# Edits to a nanobody against ribosomal protein bS6

The target is small ribosomal subunit protein bS6 from Candidatus Gottesmanbacteria.

Target sequence: MQRKYELMLVLRPDFGIEEKPIREFVKKVSGDREVVELTIMGKKRLAYTIKKQTEGVYVAVTIAGPALKVVELEKQFKQGTDVLRYLLIVKE

Starting nanobody, numbered sequentially rather than by an antibody scheme: QLQLVESGGGLVQAGGSMRLSCAASGTTDIASIGWHRQAPGKQRELVAKILVGFISYDDSVKGRFTISRDNTKNTVYLQMNSLKVEDTAVYYCAAELWNTGPREYWGQGTQVTVSS

Here is the predicted structure of the unmutated complex.
């Protein structure tokens, strides 16, 4: 069964705002799912320091495909330094 | 845990105005927050939302309703002007948090009744 997600990522600022590195990261995150839409919203100041960063790169992504393994994804984000924070929404 | 408490509902005549408030307590790591409503016998529908500074409205309320947020009070408002009988519903505050998986937090709701 297909699932559709909206994922907001806040990435470490030295990713920059260029599409190719960001799309490669997003593709790694999405696995065997389709990246339906990707929008780079830009670099923004954070309300508080996260993983020693004061800014982040905001990226909105729509993903479609097999259900995400949310617990495993969150573990990967928490253990790494690439994702400062995320928002995941299941679409119907 | 995030708690959302709505207030400001009540009875108002058509053409009138009303302001709803949603006080958020607990965590402050809110990614999106907004208002939904449910009229009798209908499905709950999005009215207005703030997501990362983007504000969106349902077409039926554009130009009449305004959502705003007071970051110092951790409170979100819905200013409702030019109210119509069709706006009668229970209004719910809803929010989504950063880093918590796909979960929505809901208030208990506040009744808005618009009489002709």

Every structure and binding outcome here comes from computation, not from experiment.

## Mutant 1: W98->H

Problem: Compared with the starting design, does W98->H improve binding?

Solution: No, predicted binding declines sharply. In the binder's CDR3, W98 lies against target strand residues M8, V10, R85, Y86 and L87. With histidine, the nanobody has no reliable modelled placement. The smaller, more polar ring probably cannot cover this largely hydrophobic patch. The starting design remains the current lead.

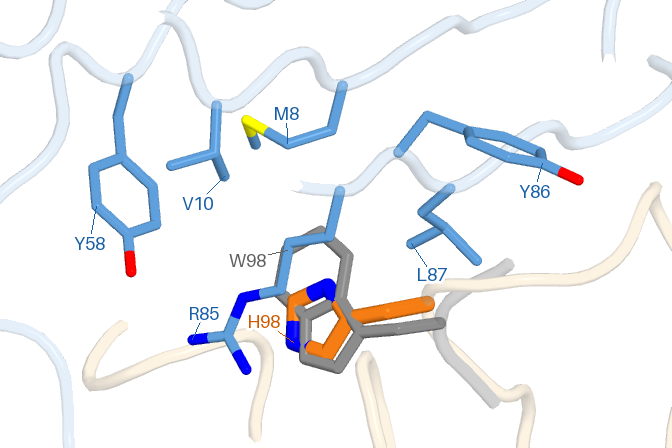
W98->H is laid onto the earlier design's pose, with the old side chain gray, the new one orange, and target M8, V10, Y58, R85, Y86 and L87 blue. Dashes in these pictures mark polar contacts in a single prediction; some don't hold up in repeat predictions, and the text doesn't count them.

## Mutant 2: W98->M

Problem: Is W98->M likely to make the binder stickier toward the target?

Solution: No, it is predicted to be less sticky, so W98 stays. Methionine is hydrophobic, but its flexible chain may be a poor substitute for a broad, rigid ring over target M8 and V10. Its own contacts are uncertain because the mutant cannot be placed with confidence.

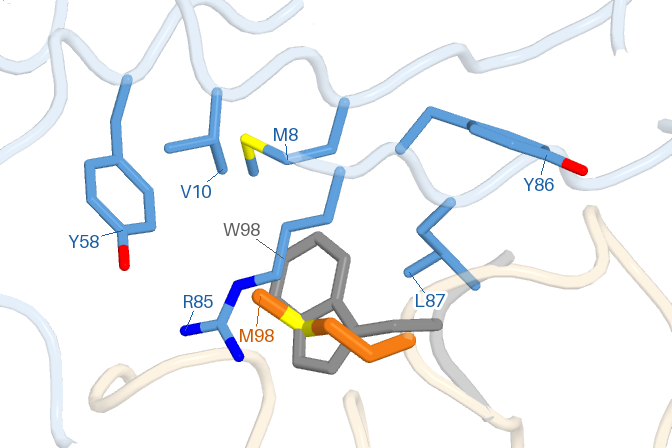
W98->M is overlaid on the earlier pose beside target M8, V10, Y58 and R85 to L87.

## Mutant 3: W98->L

Problem: Does W98->L help, hurt or make no difference?

Solution: It hurts predicted binding and is dropped. Tryptophan's contacts across the target strands give way to an uncertain binding arrangement. Leucine is greasy but compact, which suggests that hydrophobicity without reach is not enough here.

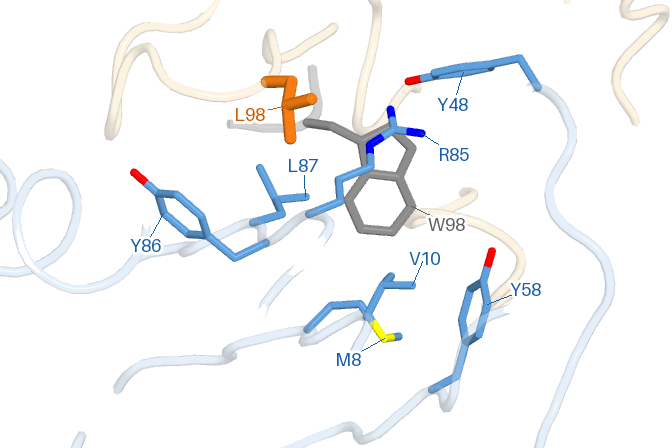
W98->L is shown with target M8, V10, Y48, Y58 and R85 to L87.

## Mutant 4: W98->I

Problem: Would W98->I give a stronger or weaker binder?

Solution: Weaker, by prediction, and the current lead keeps W98. No dependable pose emerges. Isoleucine branches near the backbone and, like leucine, probably cannot span the target surface from M8 and V10 to Y86.

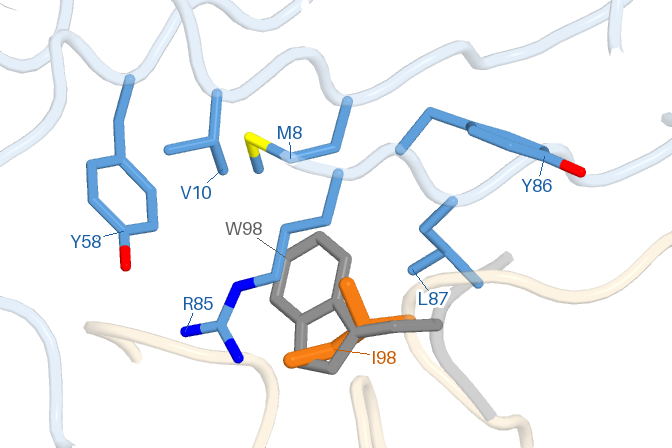
W98->I is superimposed on the earlier pose near target M8, V10, Y58 and R85 to L87.

## Mutant 5: F54->I

Problem: Compared with the current lead, does F54->I improve binding?

Solution: Yes, predicted binding improves, and this mutant becomes the current lead. Binder position 54, in CDR2, rests against target strand residue M41 both before and after the edit. A branched aliphatic group may fit that methionine better than a flat ring does, though the unchanged contact does not settle the reason.

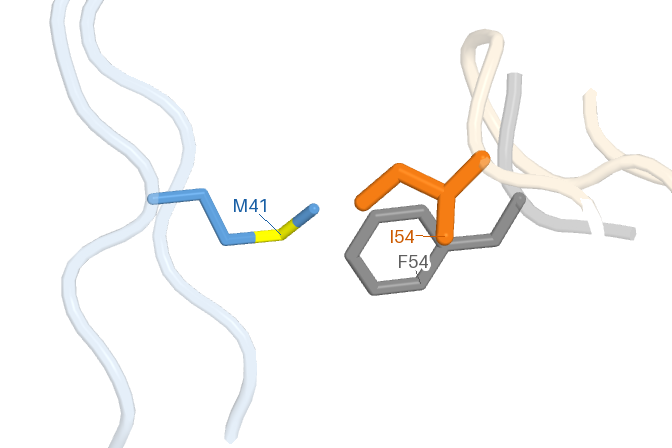
F54->I is shown next to target M41.

## Mutant 6: A31->L

Problem: Is A31->L likely to make the binder stickier?

Solution: No, it is predicted to be far less sticky, so A31 stays. This CDR1 alanine sets its methyl group against target L87, whereas the leucine mutant has no trustworthy pose. The likely explanation is that the space suits a methyl group and a larger side chain crowds it.

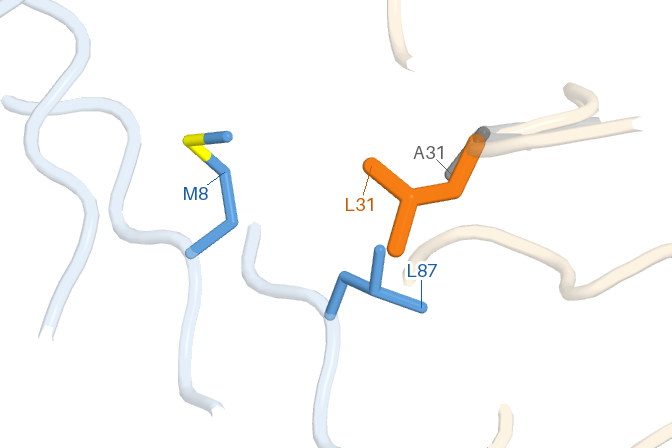
A31->L is laid onto the earlier pose with target M8 and L87.

## Mutant 7: P102->T

Problem: How does P102->T rate: helpful, harmful or neutral?

Solution: Helpful, with a large predicted gain, and it joins F54->I in the current lead. The CDR3 proline touches target helix residue V70 and strand residues L88, I89 and V90. Threonine keeps only L88 and V90, so added contact does not explain the gain. Proline restricts the backbone and lacks an amide hydrogen, and replacing it may let the loop settle more comfortably along the target strand.

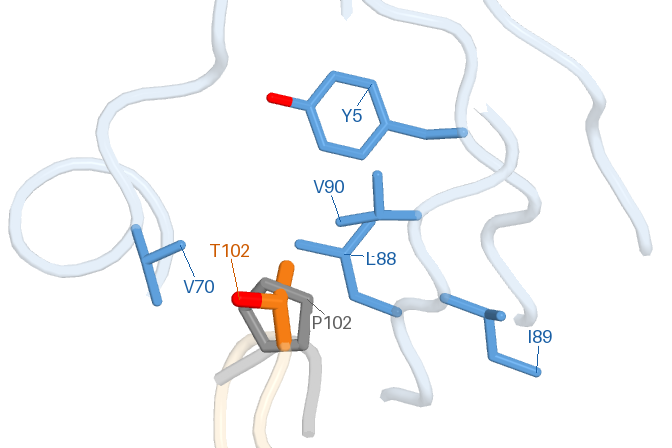
P102->T is shown among target Y5, V70, L88, I89 and V90.

## Mutant 8: I55->T/T100->S

Problem: Would I55->T/T100->S give a stronger or weaker binder?

Solution: Stronger, by prediction, and both edits enter the current lead. Binder position 55, in CDR2, has no lasting contact with the target as either residue. Position 100, in CDR3, only grazes target E74 and Y86 before and after. One edit makes a side chain more polar and the other removes a methyl group, but the contacts do not explain the gain, and neither edit can be credited alone.

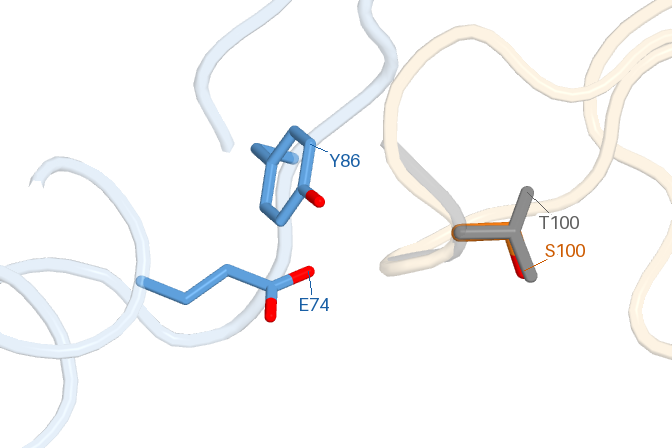
The T100->S edit is shown with target E74 and Y86.

## Mutant 9: G101->W

Problem: Does the G101->W version bind better than the current lead?

Solution: No, predicted binding falls steeply, and G101 stays. In the current lead, the backbone of this CDR3 glycine hydrogen-bonds to target Y86. With tryptophan, the complex cannot be modelled confidently. Glycine takes little room and allows unusual backbone angles, so a bulky replacement may clash or distort the loop.

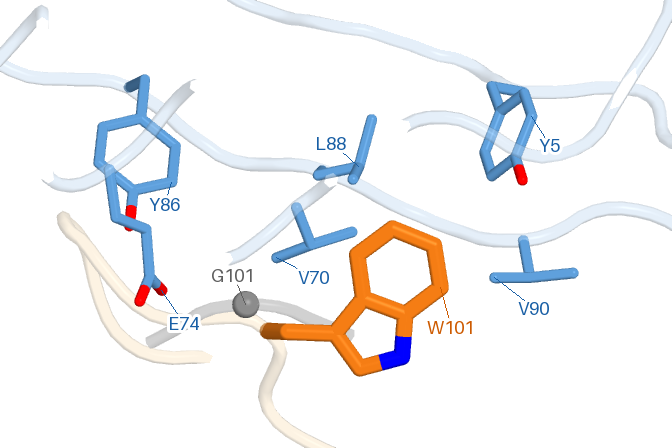
G101->W is shown with target Y5, V70, E74, Y86, L88 and V90.

## Mutant 10: W98->F

Problem: Is W98->F likely to make the nanobody stickier?

Solution: No, it is expected to be less sticky and is not kept. In the current lead, binder W98 reaches target Y58 as well as M8, V10, R85, Y86 and L87. Phenylalanine holds on to R85, Y86 and L87 but loses the rest, apparently because a single ring cannot reach as far. A new contact between binder V52 and target M8 does not make up the difference.

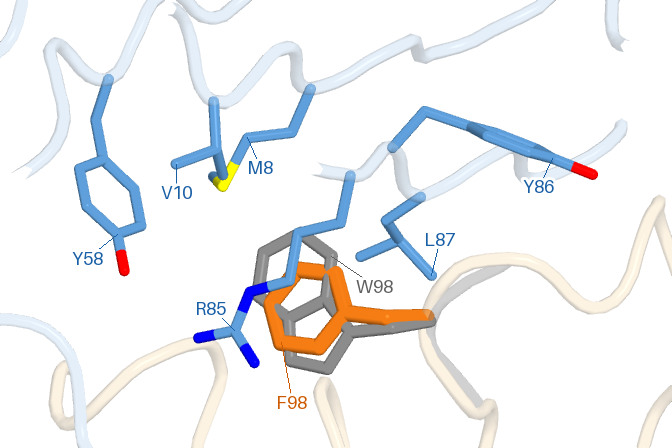
W98->F is shown against target M8, V10, Y58 and R85 to L87.

## Mutant 11: W98->V

Problem: Does W98->V help, hurt or leave binding alone?

Solution: It hurts predicted binding badly, and the current lead stands. Where tryptophan bridges neighbouring target strands, valine yields no credible placement. As the smallest replacement so far, it probably leaves much of the patch around target M8, V10 and Y58 uncovered.

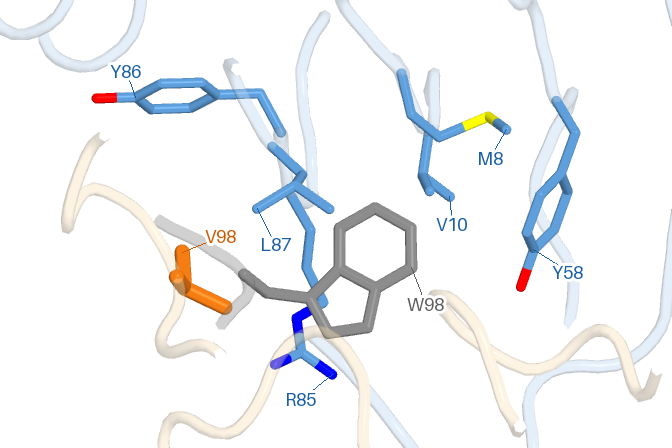
W98->V appears with target M8, V10, Y58 and R85 to L87.

## Mutant 12: N99->L

Problem: With N99->L, is the result a stronger or weaker binder?

Solution: Much weaker, by prediction, so N99 stays. This CDR3 asparagine lies against target R85 and Y86, and both its backbone and its side chain hydrogen-bond to the backbone of Y86. The mutant's pose is unresolved. Leucine is similar in size but has no side-chain amide, so the loss of that polar anchor is a plausible cause.

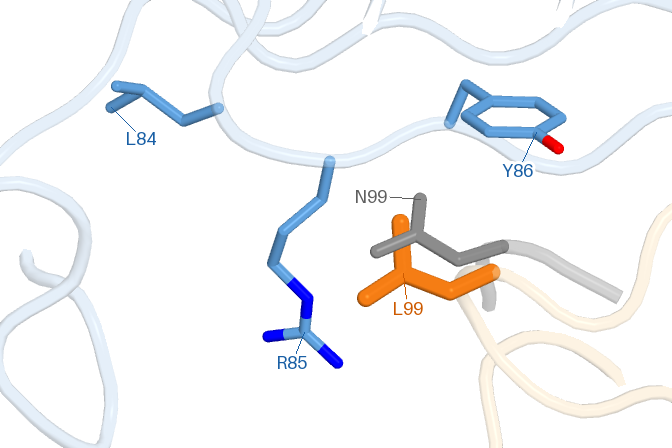
N99->L is shown beside target L84, R85 and Y86.

## Mutant 13: S32->L

Problem: Does S32->L improve binding over the current lead?

Solution: No, predicted binding is on a par, and S32 stays. The CDR1 serine only brushes target L87 and I89, while leucine makes firmer contact with I89. There seems to be room for the larger side chain, but filling it brings no clear benefit.

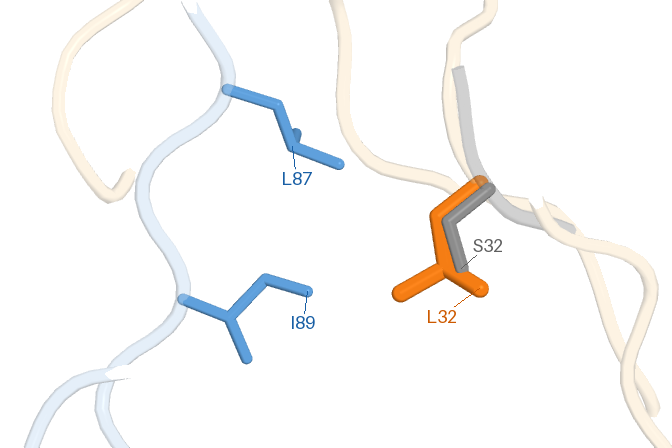
S32->L is shown near target L87 and I89.

## Mutant 14: E96->M

Problem: Is E96->M likely to make the binder stickier?

Solution: No, predicted stickiness is about the same, and the edit is set aside. In CDR3, E96 leans on target I89, and methionine touches both L87 and I89. A nonpolar chain looks well suited to these hydrophobic strand residues, so the contacts alone do not explain the lack of gain.

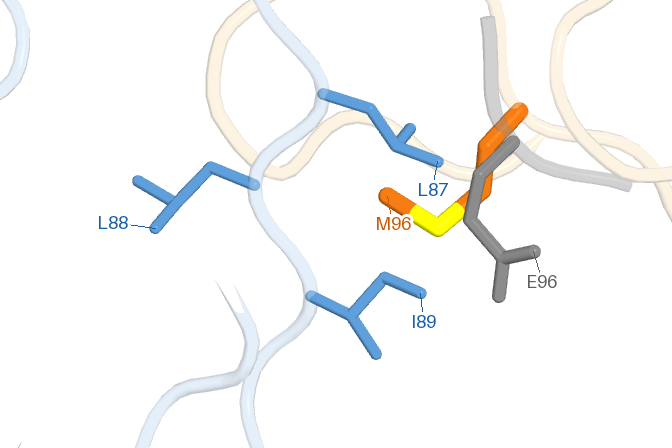
E96->M is shown with target L87, L88 and I89.

## Mutant 15: E96->Q

Problem: How does E96->Q rate: helpful, harmful or neutral?

Solution: Neutral in the prediction, so the current lead keeps E96. Glutamine trades contact with target I89 for contact with L87 and a hydrogen bond to the backbone of L88. That bond may merely replace one to water. Together with the methionine result, this suggests that the negative charge is not essential here.

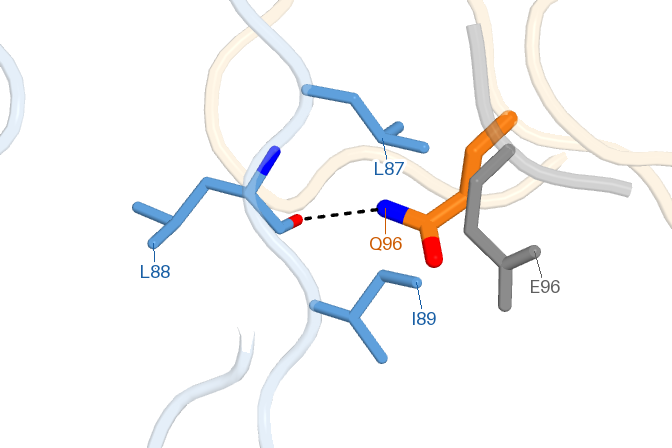
E96->Q appears alongside target L87, L88 and I89.

## Mutant 16: W98->Y

Problem: Would W98->Y make a stronger or weaker binder?

Solution: Weaker, as modelled, and W98 is retained. Like phenylalanine, tyrosine stays against target R85, Y86 and L87 but loses M8, V10 and Y58. A six-membered aromatic ring appears to preserve part of the fit, but a hydroxyl does not replace the extra surface of tryptophan's fused rings.

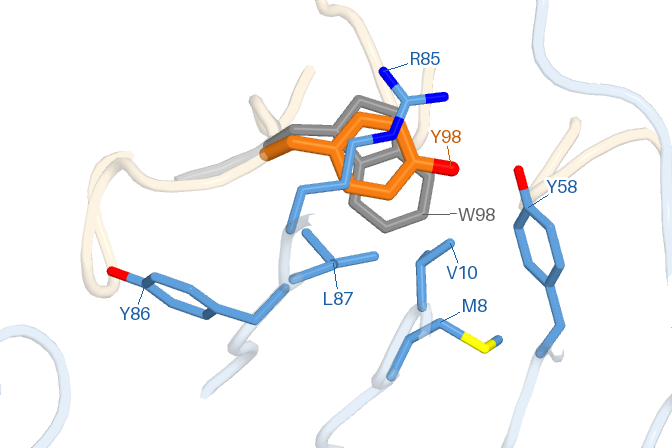
W98->Y is shown with target M8, V10, Y58 and R85 to L87.

## Mutant 17: N99->W/S100->L

Problem: Compared with the current lead, does N99->W/S100->L improve binding?

Solution: No, predicted binding declines greatly, and neither edit is kept. Beforehand, binder N99 hydrogen-bonds to the backbone of target Y86, and binder S100 lightly touches target E74 and Y86. Afterwards, no reliable pose is found. Losing the asparagine may be enough, as N99->L suggests, but the effect of added bulk at either CDR3 position cannot be separated out.

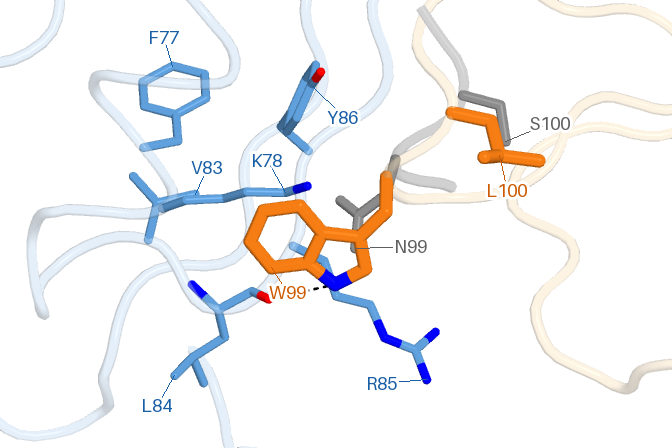
N99->W/S100->L is shown with target F77, K78 and V83 to Y86.

## Mutant 18: L97->W

Problem: Is L97->W likely to make the binder stickier?

Solution: No, it is predicted to be much less sticky, so L97 stays. Either side chain at this CDR3 position only skims target L87, and the mutant gains a hydrogen bond from the backbone of binder G101 to target E74. These contacts do not account for the loss. The large ring might disturb the loop that positions binder W98 and N99.

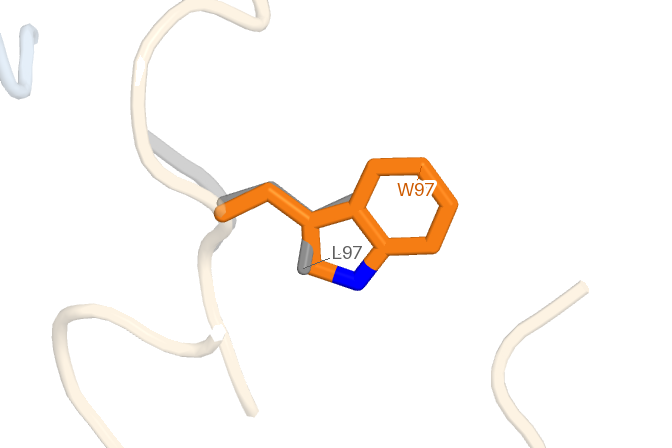
L97->W is shown with no target residue close enough to be drawn.

## The resulting design

The best design overall is mutant 8, which carries F54->I/I55->T/T100->S/P102->T. It is predicted to bind far better than the start, and its interface is modelled with confidence.

Final sequence: QLQLVESGGGLVQAGGSMRLSCAASGTTDIASIGWHRQAPGKQRELVAKILVGITSYDDSVKGRFTISRDNTKNTVYLQMNSLKVEDTAVYYCAAELWNSGTREYWGQGTQVTVSS

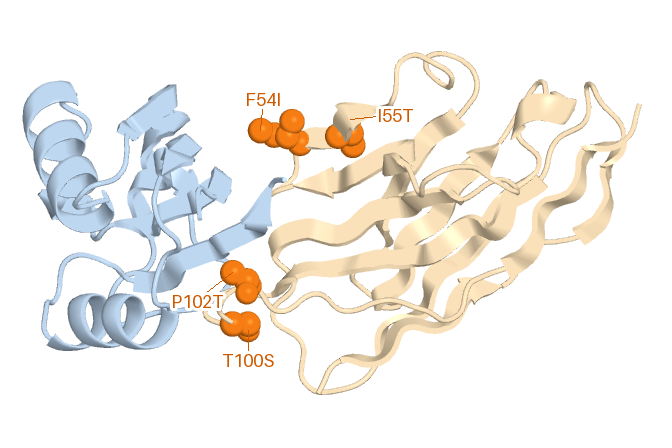
The whole final complex is shown with the target pale blue, the binder pale orange, and the side chains that differ from the start as orange spheres.

## What this target wants from a binder

The predictions favor a CDR3 that follows the target strand from R85 to V90. Binder position 98 needs tryptophan, whose fused rings also reach target M8, V10 and Y58, and every replacement tried is predicted to bind less well. Asparagine at binder position 99 and glycine at 101 supply hydrogen bonds to target Y86. At 102, threonine against target L88 and V90 is strongly favored over proline.

Around this core, the predictions favor a small alanine at binder position 31 against target L87, and isoleucine over phenylalanine at 54 against target M41. Binder T55 and S100 are supported only as a pair. Binder D29 hydrogen-bonds to target Y48 and forms a salt bridge with target R85, binder V52 meets target Y58, and binder K49 sits near the like charge of target K91, but no mutant tests these positions.

The predictions argue against shrinking binder W98, removing the amide of N99, or placing bulky side chains at 31, 97 or 101. Positions 32 and 96 tolerate the edits tried, but extra contacts there bring no clear gain in predicted binding.